# Antibody substitutions against a Mirini globin domain-containing protein

Target sequence: MTAIRRVSKKSFPAYRSLEDDEIKLIKKTWDLVKENDYRFIDILRHEMLCDLQMYELYFNPNKKADICVQELTEFKNHPKNVYSSLNSIVGDLENENVIVEQMIEIGKRHGRLGISRKHISFMTSNIYQAVECTIGPCMFDRLVEQSWDKFLTSFNDVVGVTAMKNNCKHGLC

Starting antibody, numbered sequentially along its heavy (HC) and light (LC) chains: VH: EVKLEESGGGLVQPGGSMKLSCAASGFMFHLQSMDWVRQSPEKGLEWVAEIRSRFRRYATNYAESVKGRFTISRDDSRSVVYLQMNNLKPEDTGIYYCTGKREEYWGQGTTLTVSS VL: DIVLTQSPASLAVSLGQRATISCRASESIFNFVYDLLNWFQQKAGQPPKFLIYASSKLQSGVPARFSGSGSGTDFSLIIHPVEEDDTAVYFCQQDRKKPPTFGGGTKLEIK

Predicted complex (target, then binder):
């Protein structure tokens, strides 16, 4: 198999560069998710419904009493948007600068909404669980798990640090 | 340098309890799953338990032989993993290793002897 | 559980020669990309030391005289040339399915 070569990396301390083996495993297991993308999206939707109180802060940050979060179009579309973002990032895993810029943009959007790092961690954990549940325990072996742990932890840290720097709660808006 | 240091082993009677500790340093402990693996002359190397990172909500798994009797836990602020062992049996006798990063890192082990 | 059967149980090899240790899995441990077979070295009075992962990939700091091969269910650890420091018990481990399981070990002596 051909070794994957990274272009020069941008300095972002929270991102942990992936080894070629890790990139290969993430891409291969993501191909399995893509073959069952409706399952991934449905699992994410179910997780969001089970954790509505956490997602209330995400979709109703002003705590308006007349909003039913599960009825919002943006709530219903969120799992598909998560899938699209991951599909783009995983597709470019060997291009570290490209994916870090995408993570930074996600972080800026969440920061402008006032979303805390705690909420970003919770949402990233739901993504991890959705990947595992979609491909099943047989395919989510310990080496695959280790690769996804590293990737999603880096994702969470880049998005989280960026969200904090752009958080409206710190007077930036 | 990665370091895993187990402690808490010793002699205990059948039906007794013991708590093992493992202090970790030299790697990003909070990002890693941590495991206990034991070794005995009779059974060789045997995986015992795992605890995942906070990111995986500290999910735990156990070998069937220890389910309901052993509890793995961790304290990320102190970089320590624990194994609480209850209702100990002679077949639990062995050297207990703390391991990290899917058995890439090993401690020196602590010996547990369950005997009358 | 996946059973790993190692052979031989022990061997004695002359300094500078080739040692071959076999490990057979009760079912395939291939995950679409790699065979998830690891090798460990345990010297007397020490914990196991990680040598080889994914059947053939050397852990950082492991000398090139160690190599791994095989696929599916049949795997080998090869040490060539054997040095005095290689006296140890060698274990294979599968990491494909939970619980992770270990082989019974192969004792290597340098004569």
């Amino acid at each position: 198999m051909t070794a994957i070569r990274r272009v020069s990396k941008k300095s972002f301390p929270a991102y942990r560069s992936l080894e070629d083996d890790e990139i290969k495993l993430i891409k291969k297991t993501w191909d399995l998710v893509k073959e069952n993308d409706y399952r991934f999206i449905d699992i994410l939707r179910h997780e969001m419904l089970c954790d509505l109180q956490m997602y209330e802060l995400y979709f109703n940050p002003n705590k308006k009493a007349d909003i039913c979060v599960q009825e919002l179009t943006e709530f219903k579309n969120h799992p598909k948007n998560v899938y699209s973002s991951l599909n783009s990032i995983v597709g470019d895993l060997e291009n570290e600068n490209v994916i870090v810029e995408q993570m930074i943009e996600i972080g800026k959007r969440h920061g402008r909404l006032g979303i805390s790092r705690k909420h970003i961690s919770f949402m990233t954990s739901n993504i991890y669980q959705a990947v595992e549940c979609t491909i099943g325990p047989c395919m989510f072996d310990r080496l695959v798990e280790q690769s996804w742990d590293k990737f999603l932890t880096s994702f969470n840290d880049v998005v989280g640090v960026t969200a904090m720097k752009n958080n409206c709660k710190h007077g930036l808006c | 340098e990665v370091k895993l240091e187990e402690s808490g082993g010793g002699l205990v009677q059948p039906g007794g309890s013991m708590k093992l500790s493992c202090a970790a340093s030299g790697f990003m402990f909070h990002l890693q799953s941590m495991d206990w693996v034991r070794q005995s002359p009779e059974k060789g190397l045997e995986w015992v338990a795992e605890i995942r990172s906070r990111f995986r909500r500290y999910a735990t798994n156990y070998a069937e032989s220890v389910k309901g009797r052993f509890t793995i836990s961790r304290d990320d602020s102190r970089s320590v993993v624990y194994l609480q062992m209850n209702n100990l049996k002679p077949e639990d006798t062995g050297i207990y290793y703390c391991t990290g990063k899917r058995e890439e890192y090993w401690g020196q082990g602590t010996t547990l002897t369950v005997s009358s | 559980d996946i059973v790993l059967t190692q052979s031989p149980a022990s061997l004695a090899v002359s300094l500078g020669q080739r040692a071959t240790i076999s490990c057979r899995a009760s079912e395939s441990i291939f995950n679409f990309v790699y065979d998830l077979l690891n090798w460990f070295q345990q010297k007397a009075g020490q914990p196991p030391k990680f040598l080889i992962y994914a059947s053939s990939k050397l852990q950082s700091g492991v000398p090139a005289r160690f190599s791994g091969s095989g696929s599916g269910t049949d795997f080998s650890l090869i040490i060539h040339p054997v040095e005095e420091d290689d006296t140890a018990v060698y274990f294979c481990q599968q990491d494909r399915k939970k619980p992770p399981t270990f082989g019974g070990g192969t004792k290597l002596e340098i004569k």

All structures and binding effects here are computed predictions, not experimental findings.

## HC Leu31Pro and HC Glu103Gln

In the starting template, HC Leu31 rests against target Arg16 and Thr153, and HC Glu103 forms a salt bridge with target Arg142. Are these substitutions harmful or helpful?

Result: Neither, the prediction suggests, so the template stays. Proline keeps only the Thr153 contact. Glutamine hydrogen-bonds to Arg142, which may compensate for the lost charge pairing.

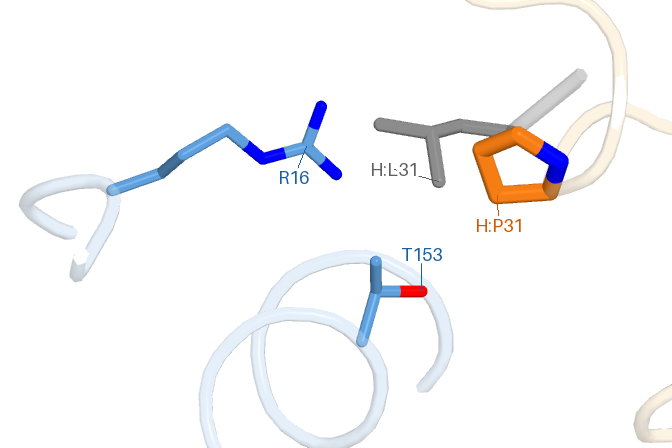
HC Leu31Pro beside target Arg16 and Thr153, with the old side chain gray, the new one orange and target residues blue. The close-ups each come from a single predicted structure, whose polar contacts are dashed; the text goes by what most predictions agree on, which may be fewer bonds.

## HC Arg56Ile, HC Lys101Arg, LC Asn31Arg and LC Arg96Leu

HC Arg56 lies against target Tyr128 and pairs with Glu132, while HC Lys101 grazes target Gln146. LC Asn31 and Arg96 hydrogen-bond to target Asp141 and the Cys138 backbone, respectively. Does binding survive intact?

Result: No, predicted binding weakens sharply, and the design is dropped. It cannot be placed reliably on the target. Lost polar contacts may contribute, but no single substitution can be blamed.

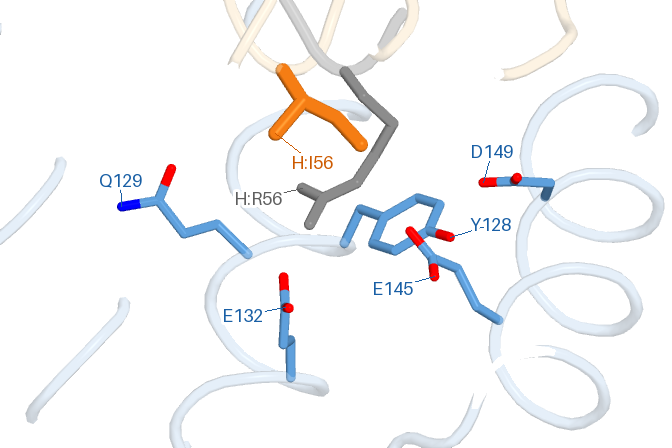
HC Arg56Ile, overlaid on the template's pose, near target Tyr128, Glu132 and Glu145.

## HC Arg56Met and LC Phe32Tyr

Methionine replaces the HC arginine that meets target Tyr128 and Glu132. Tyrosine adds a hydroxyl to LC Phe32, which touches target Leu32 and Met139. Can we order this design without worrying about binding?

Result: No, binding is predicted to drop, so the template stands. The pose is uncertain. Methionine cannot form a salt bridge, and the hydroxyl may suit its greasy neighbours poorly.

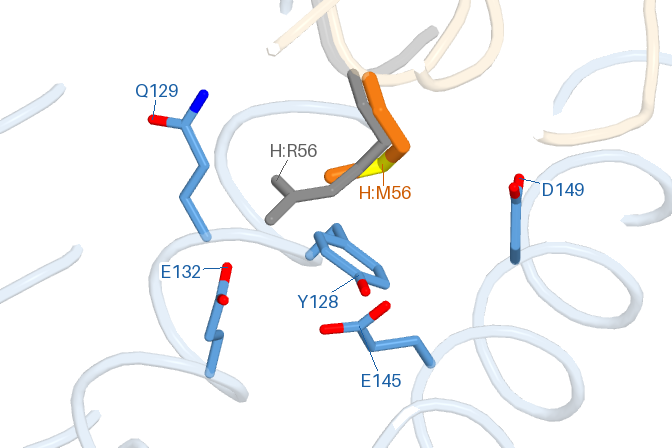
HC Arg56Met near target Tyr128, Glu132 and Glu145.

## HC Arg102Asn, LC Tyr34Thr, LC Lys57Asn and LC Arg96Tyr

HC Arg102 presses against the like-charged target Arg142. LC Tyr34 touches target Leu25 and hydrogen-bonds to Asp21, which also pairs with LC Lys57. LC Arg96 bonds to the target's Cys138 backbone. Would these swaps be an upgrade?

Result: No, a large predicted downgrade, and none is kept. No dependable pose emerges. Shortening both partners of Asp21 might outweigh any relief from repulsion.

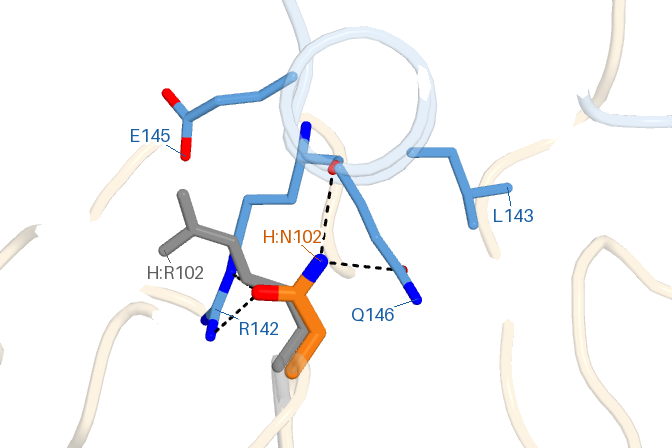
HC Arg102Asn near target Arg142, Glu145 and Gln146.

## HC Arg56Leu

This design changes only the HC arginine contacting target Tyr128 and Glu132. Is leucine harmful or helpful?

Result: Very harmful, by prediction, and arginine stays. This substitution alone leaves the pose unresolved. Leucine can cover an aromatic ring, so the likely loss is arginine's reach and positive charge.

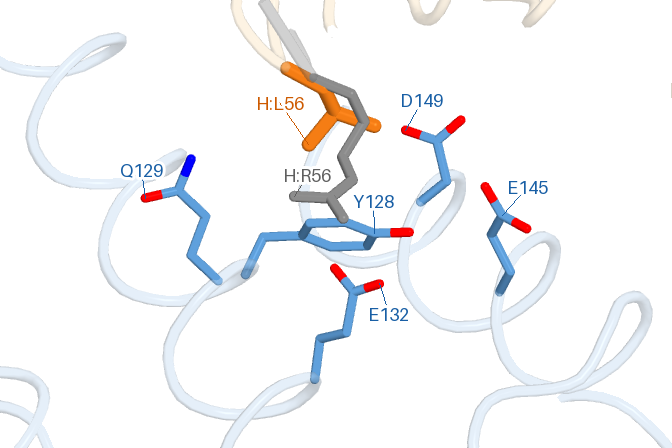
HC Arg56Leu near target Tyr128, Glu132 and Glu145.

## HC Glu50Asp, HC Phe55Trp, LC Phe32Tyr and LC Tyr34Asp

HC Glu50 has no consistent target partner. HC Phe55 nestles among target Thr124, Tyr128, Leu152 and Asn156. LC Phe32 touches target Leu32 and Met139, and LC Tyr34 meets target Asp21 and Leu25. Does binding come through intact?

Result: No, modelled binding falls steeply, and the template is unchanged. With no trustworthy pose, we can only guess that tryptophan crowds its site or that the new LC aspartate repels Asp21.

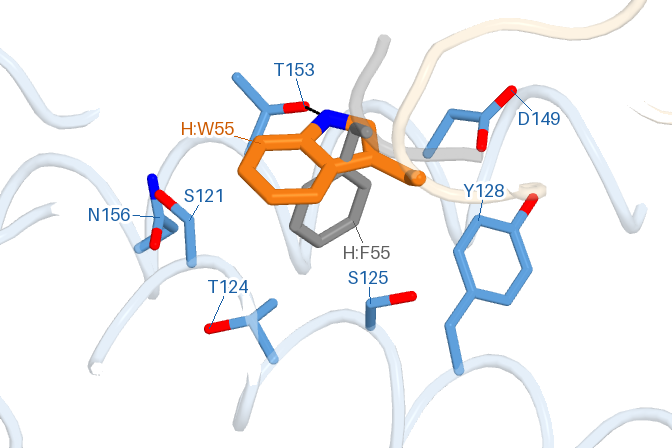
HC Phe55Trp near target Thr124, Tyr128 and Asn156.

## LC Asp95Gly

LC Asp95 lies against target Arg142 and forms a salt bridge with it. Can we order glycine here without losing binding?

Result: Yes, binding is expected to improve, and this becomes the template. Glycine only brushes target Asp141 and Arg142, so the contacts do not explain the gain. Perhaps the loop settles more easily, while HC Asp35 and Glu103 remain to balance Arg142's charge.

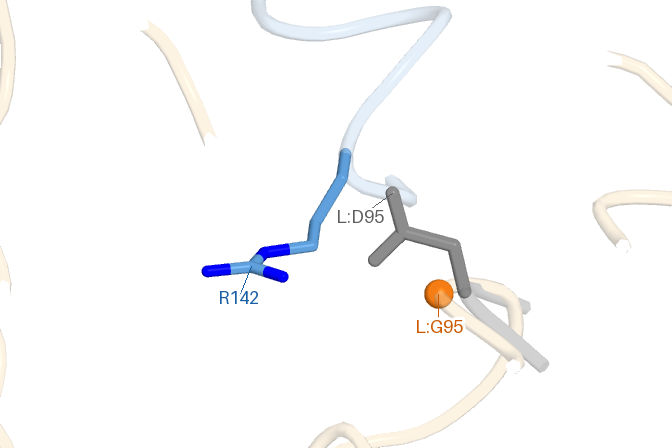
LC Asp95Gly beside target Arg142.

## HC Leu31Met, HC Arg54Lys, HC Arg56Gln and LC Pro100Tyr

HC Leu31 touches target Thr153, and HC Arg54 skims target Ser121. HC Arg56, against target Tyr128, now pairs with both Glu132 and Glu145. LC Pro100 contacts target Arg142. Suppose we swap all four: is that an upgrade?

Result: No, a large computed downgrade, so all are discarded. Methionine and tyrosine keep the old contacts, and lysine grazes target Ser125. Glutamine stays against Tyr128 and hydrogen-bonds to target Asp149, but the missing salt bridges plausibly cost more.

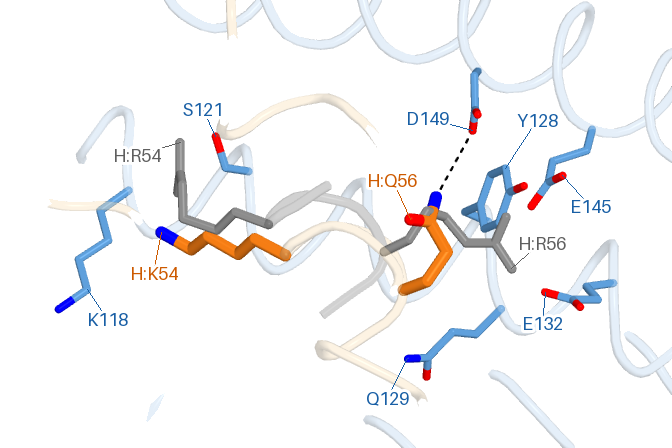
HC Arg56Gln and HC Arg54Lys near target Ser121, Tyr128, Glu132 and Asp149.

## HC Arg102Tyr and LC Leu36Asn

HC Arg102 touches target Gln146 and pairs with Glu145, but sits close to the positive Arg142. LC Leu36 contacts target Asp141 and Leu143. Are these substitutions harmful or helpful?

Result: Helpful, according to the prediction, and both enter the template. Tyrosine keeps the Arg142 and Gln146 contacts and hydrogen-bonds to target Glu145 and Asp149. Asparagine bonds to Asp141 while still touching Leu143. Either reduced repulsion or a polar partner for Asp141 could explain the gain.

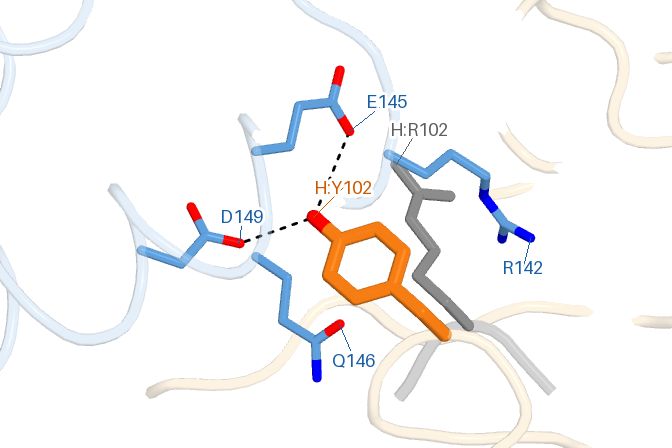
HC Arg102Tyr near target Arg142, Glu145, Gln146 and Asp149.

## HC Leu31Lys and HC Ser33Leu

HC Leu31 rests on target Thr153, while HC Ser33 makes no lasting target contact. Does binding survive intact?

Result: Yes, and it is predicted to improve, so both are carried forward. Lysine keeps Thr153 and reaches target Asp157 for a salt bridge, a plausible source of the gain. HC Leu33 has no steady partner but may act indirectly, since HC Glu50 now pairs with target Arg142.

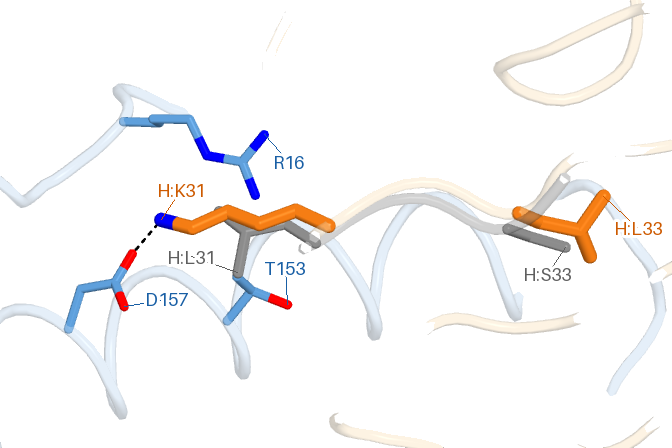
HC Leu31Lys and HC Ser33Leu with target Arg16, Thr153 and Asp157.

## HC Asp35Glu, HC Arg56Gly, HC Glu104Ser and LC Asn31Tyr

HC Asp35 pairs with target Arg142, and HC Arg56 meets target Tyr128 and Glu132. HC Glu104 hydrogen-bonds to target Gln146, as LC Asn31 does to target Asp141. Is this design safe to order?

Result: No, predicted binding drops heavily, and the template is retained. The antibody's position becomes uncertain. Losing HC Arg56 could suffice, so we learn little about the other substitutions.

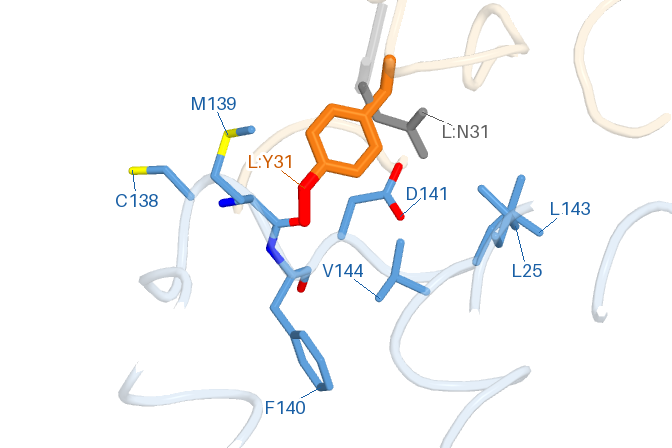
LC Asn31Tyr near target Met139, Asp141 and Leu143.

## HC Glu103Leu

HC Glu103 forms a salt bridge with target Arg142. Would leucine be an upgrade?

Result: No, a large predicted downgrade, so glutamate stays. Leucine finds no stable partner, and neighbouring HC Tyr102 and Glu104 lose their hydrogen bonds to target Glu145 and Gln146. Unlike glutamine earlier, leucine cannot bond to Arg142, which may unsettle the loop in this template.

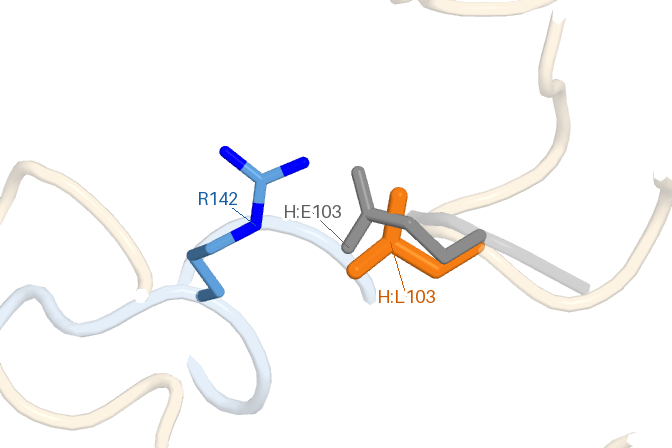
HC Glu103Leu beside target Arg142.

## HC Met28Glu, HC His30Asp, HC Phe55Leu and LC Ile29Leu

HC Met28 touches target Arg16. HC Phe55 sits among target Thr124, Ser125, Tyr128, Leu152 and Asn156. HC His30 and LC Ile29 lack steady target contacts. Is this combination harmful or helpful?

Result: Helpful, in the prediction, and all four join the template. HC Glu28 forms a salt bridge with Arg16. HC Leu55 gives up Leu152 but still touches Thr124, Tyr128 and Asn156, keeping a backbone hydrogen bond to Ser125. The other two remain without partners. The new charge pair may help, though no design isolates it.

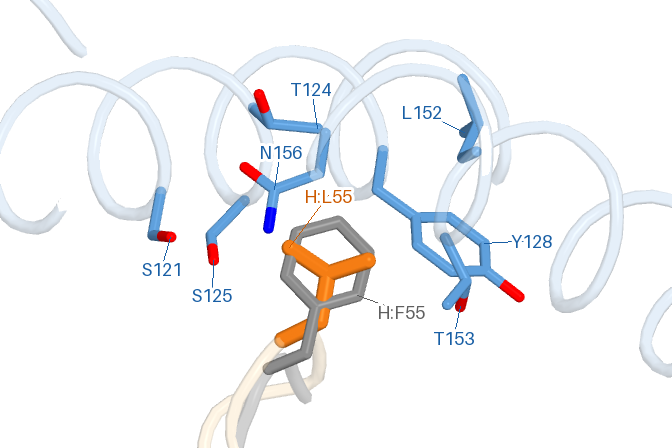
HC Phe55Leu near target Thr124, Ser125, Tyr128, Leu152 and Asn156.

## HC Glu103Leu and LC Tyr34Leu

HC Glu103 still pairs with target Arg142, and LC Tyr34 lies against target Asp21, Leu25 and Leu143. Does binding survive intact?

Result: Yes, predicted binding is about level, and the template stays. LC Leu34 keeps tyrosine's contacts, while HC Leu103 again loses the salt bridge. The contacts do not show why that is now tolerated; the newer template or LC Leu34 may compensate.

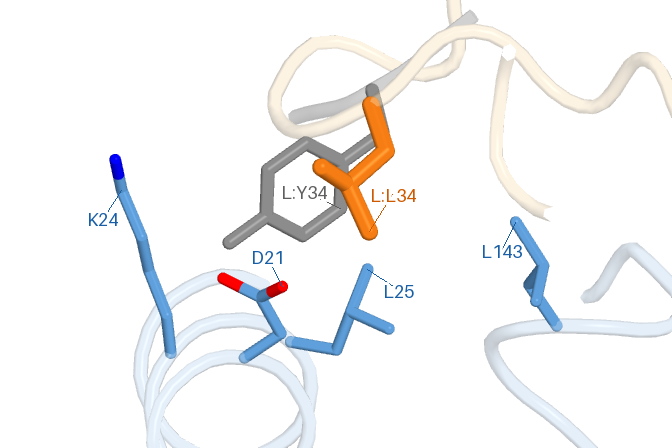
LC Tyr34Leu near target Asp21, Leu25 and Leu143.

## What this target wants from a binder

The best design, predicted to bind far better than the start, carries HC Met28Glu, His30Asp, Leu31Lys, Ser33Leu, Phe55Leu and Arg102Tyr, with LC Ile29Leu, Leu36Asn and Asp95Gly.

Final sequence: VH: EVKLEESGGGLVQPGGSMKLSCAASGFEFDKQLMDWVRQSPEKGLEWVAEIRSRLRRYATNYAESVKGRFTISRDDSRSVVYLQMNNLKPEDTGIYYCTGKYEEYWGQGTTLTVSS VL: DIVLTQSPASLAVSLGQRATISCRASESLFNFVYDNLNWFQQKAGQPPKFLIYASSKLQSGVPARFSGSGSGTDFSLIIHPVEEDDTAVYFCQQGRKKPPTFGGGTKLEIK

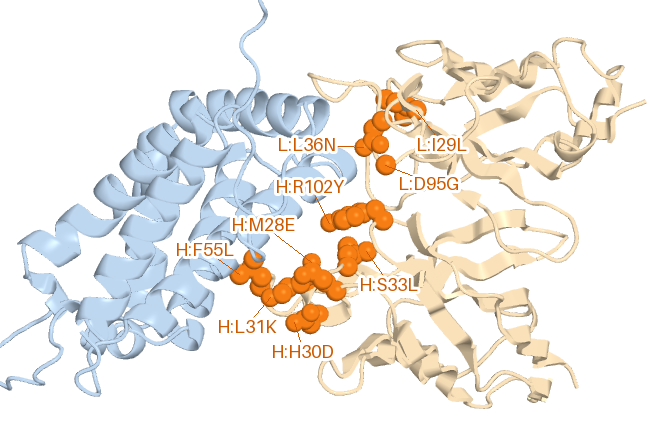
The final complex, with the target pale blue, the antibody pale orange and changed side chains as orange spheres.

Most clearly, the predictions favor arginine at HC 56, against target Tyr128, Glu132 and Glu145. Every design replacing it fares worse.

Around target Arg142, they favor acidic HC Asp35, Glu50 and Glu103, with neutral HC Tyr102 and tiny LC Gly95. Leucine at HC 103 is a context-dependent risk.

Elsewhere, the favored design matches charges, with HC Glu28 facing target Arg16 and HC Lys31 facing target Asp157. LC Asn31 and Asn36 offer hydrogen bonds to target Asp141. Hydrophobic side chains fit at HC 55, beside target Tyr128, and LC 32 to 34, over target Leu25, Leu32 and Met139. Tryptophan at HC 55, tyrosine at LC 32, small polar residues at LC 34 and replacements of LC Arg96 appear only in losing combinations, so they merit caution, though their individual effects are unknown.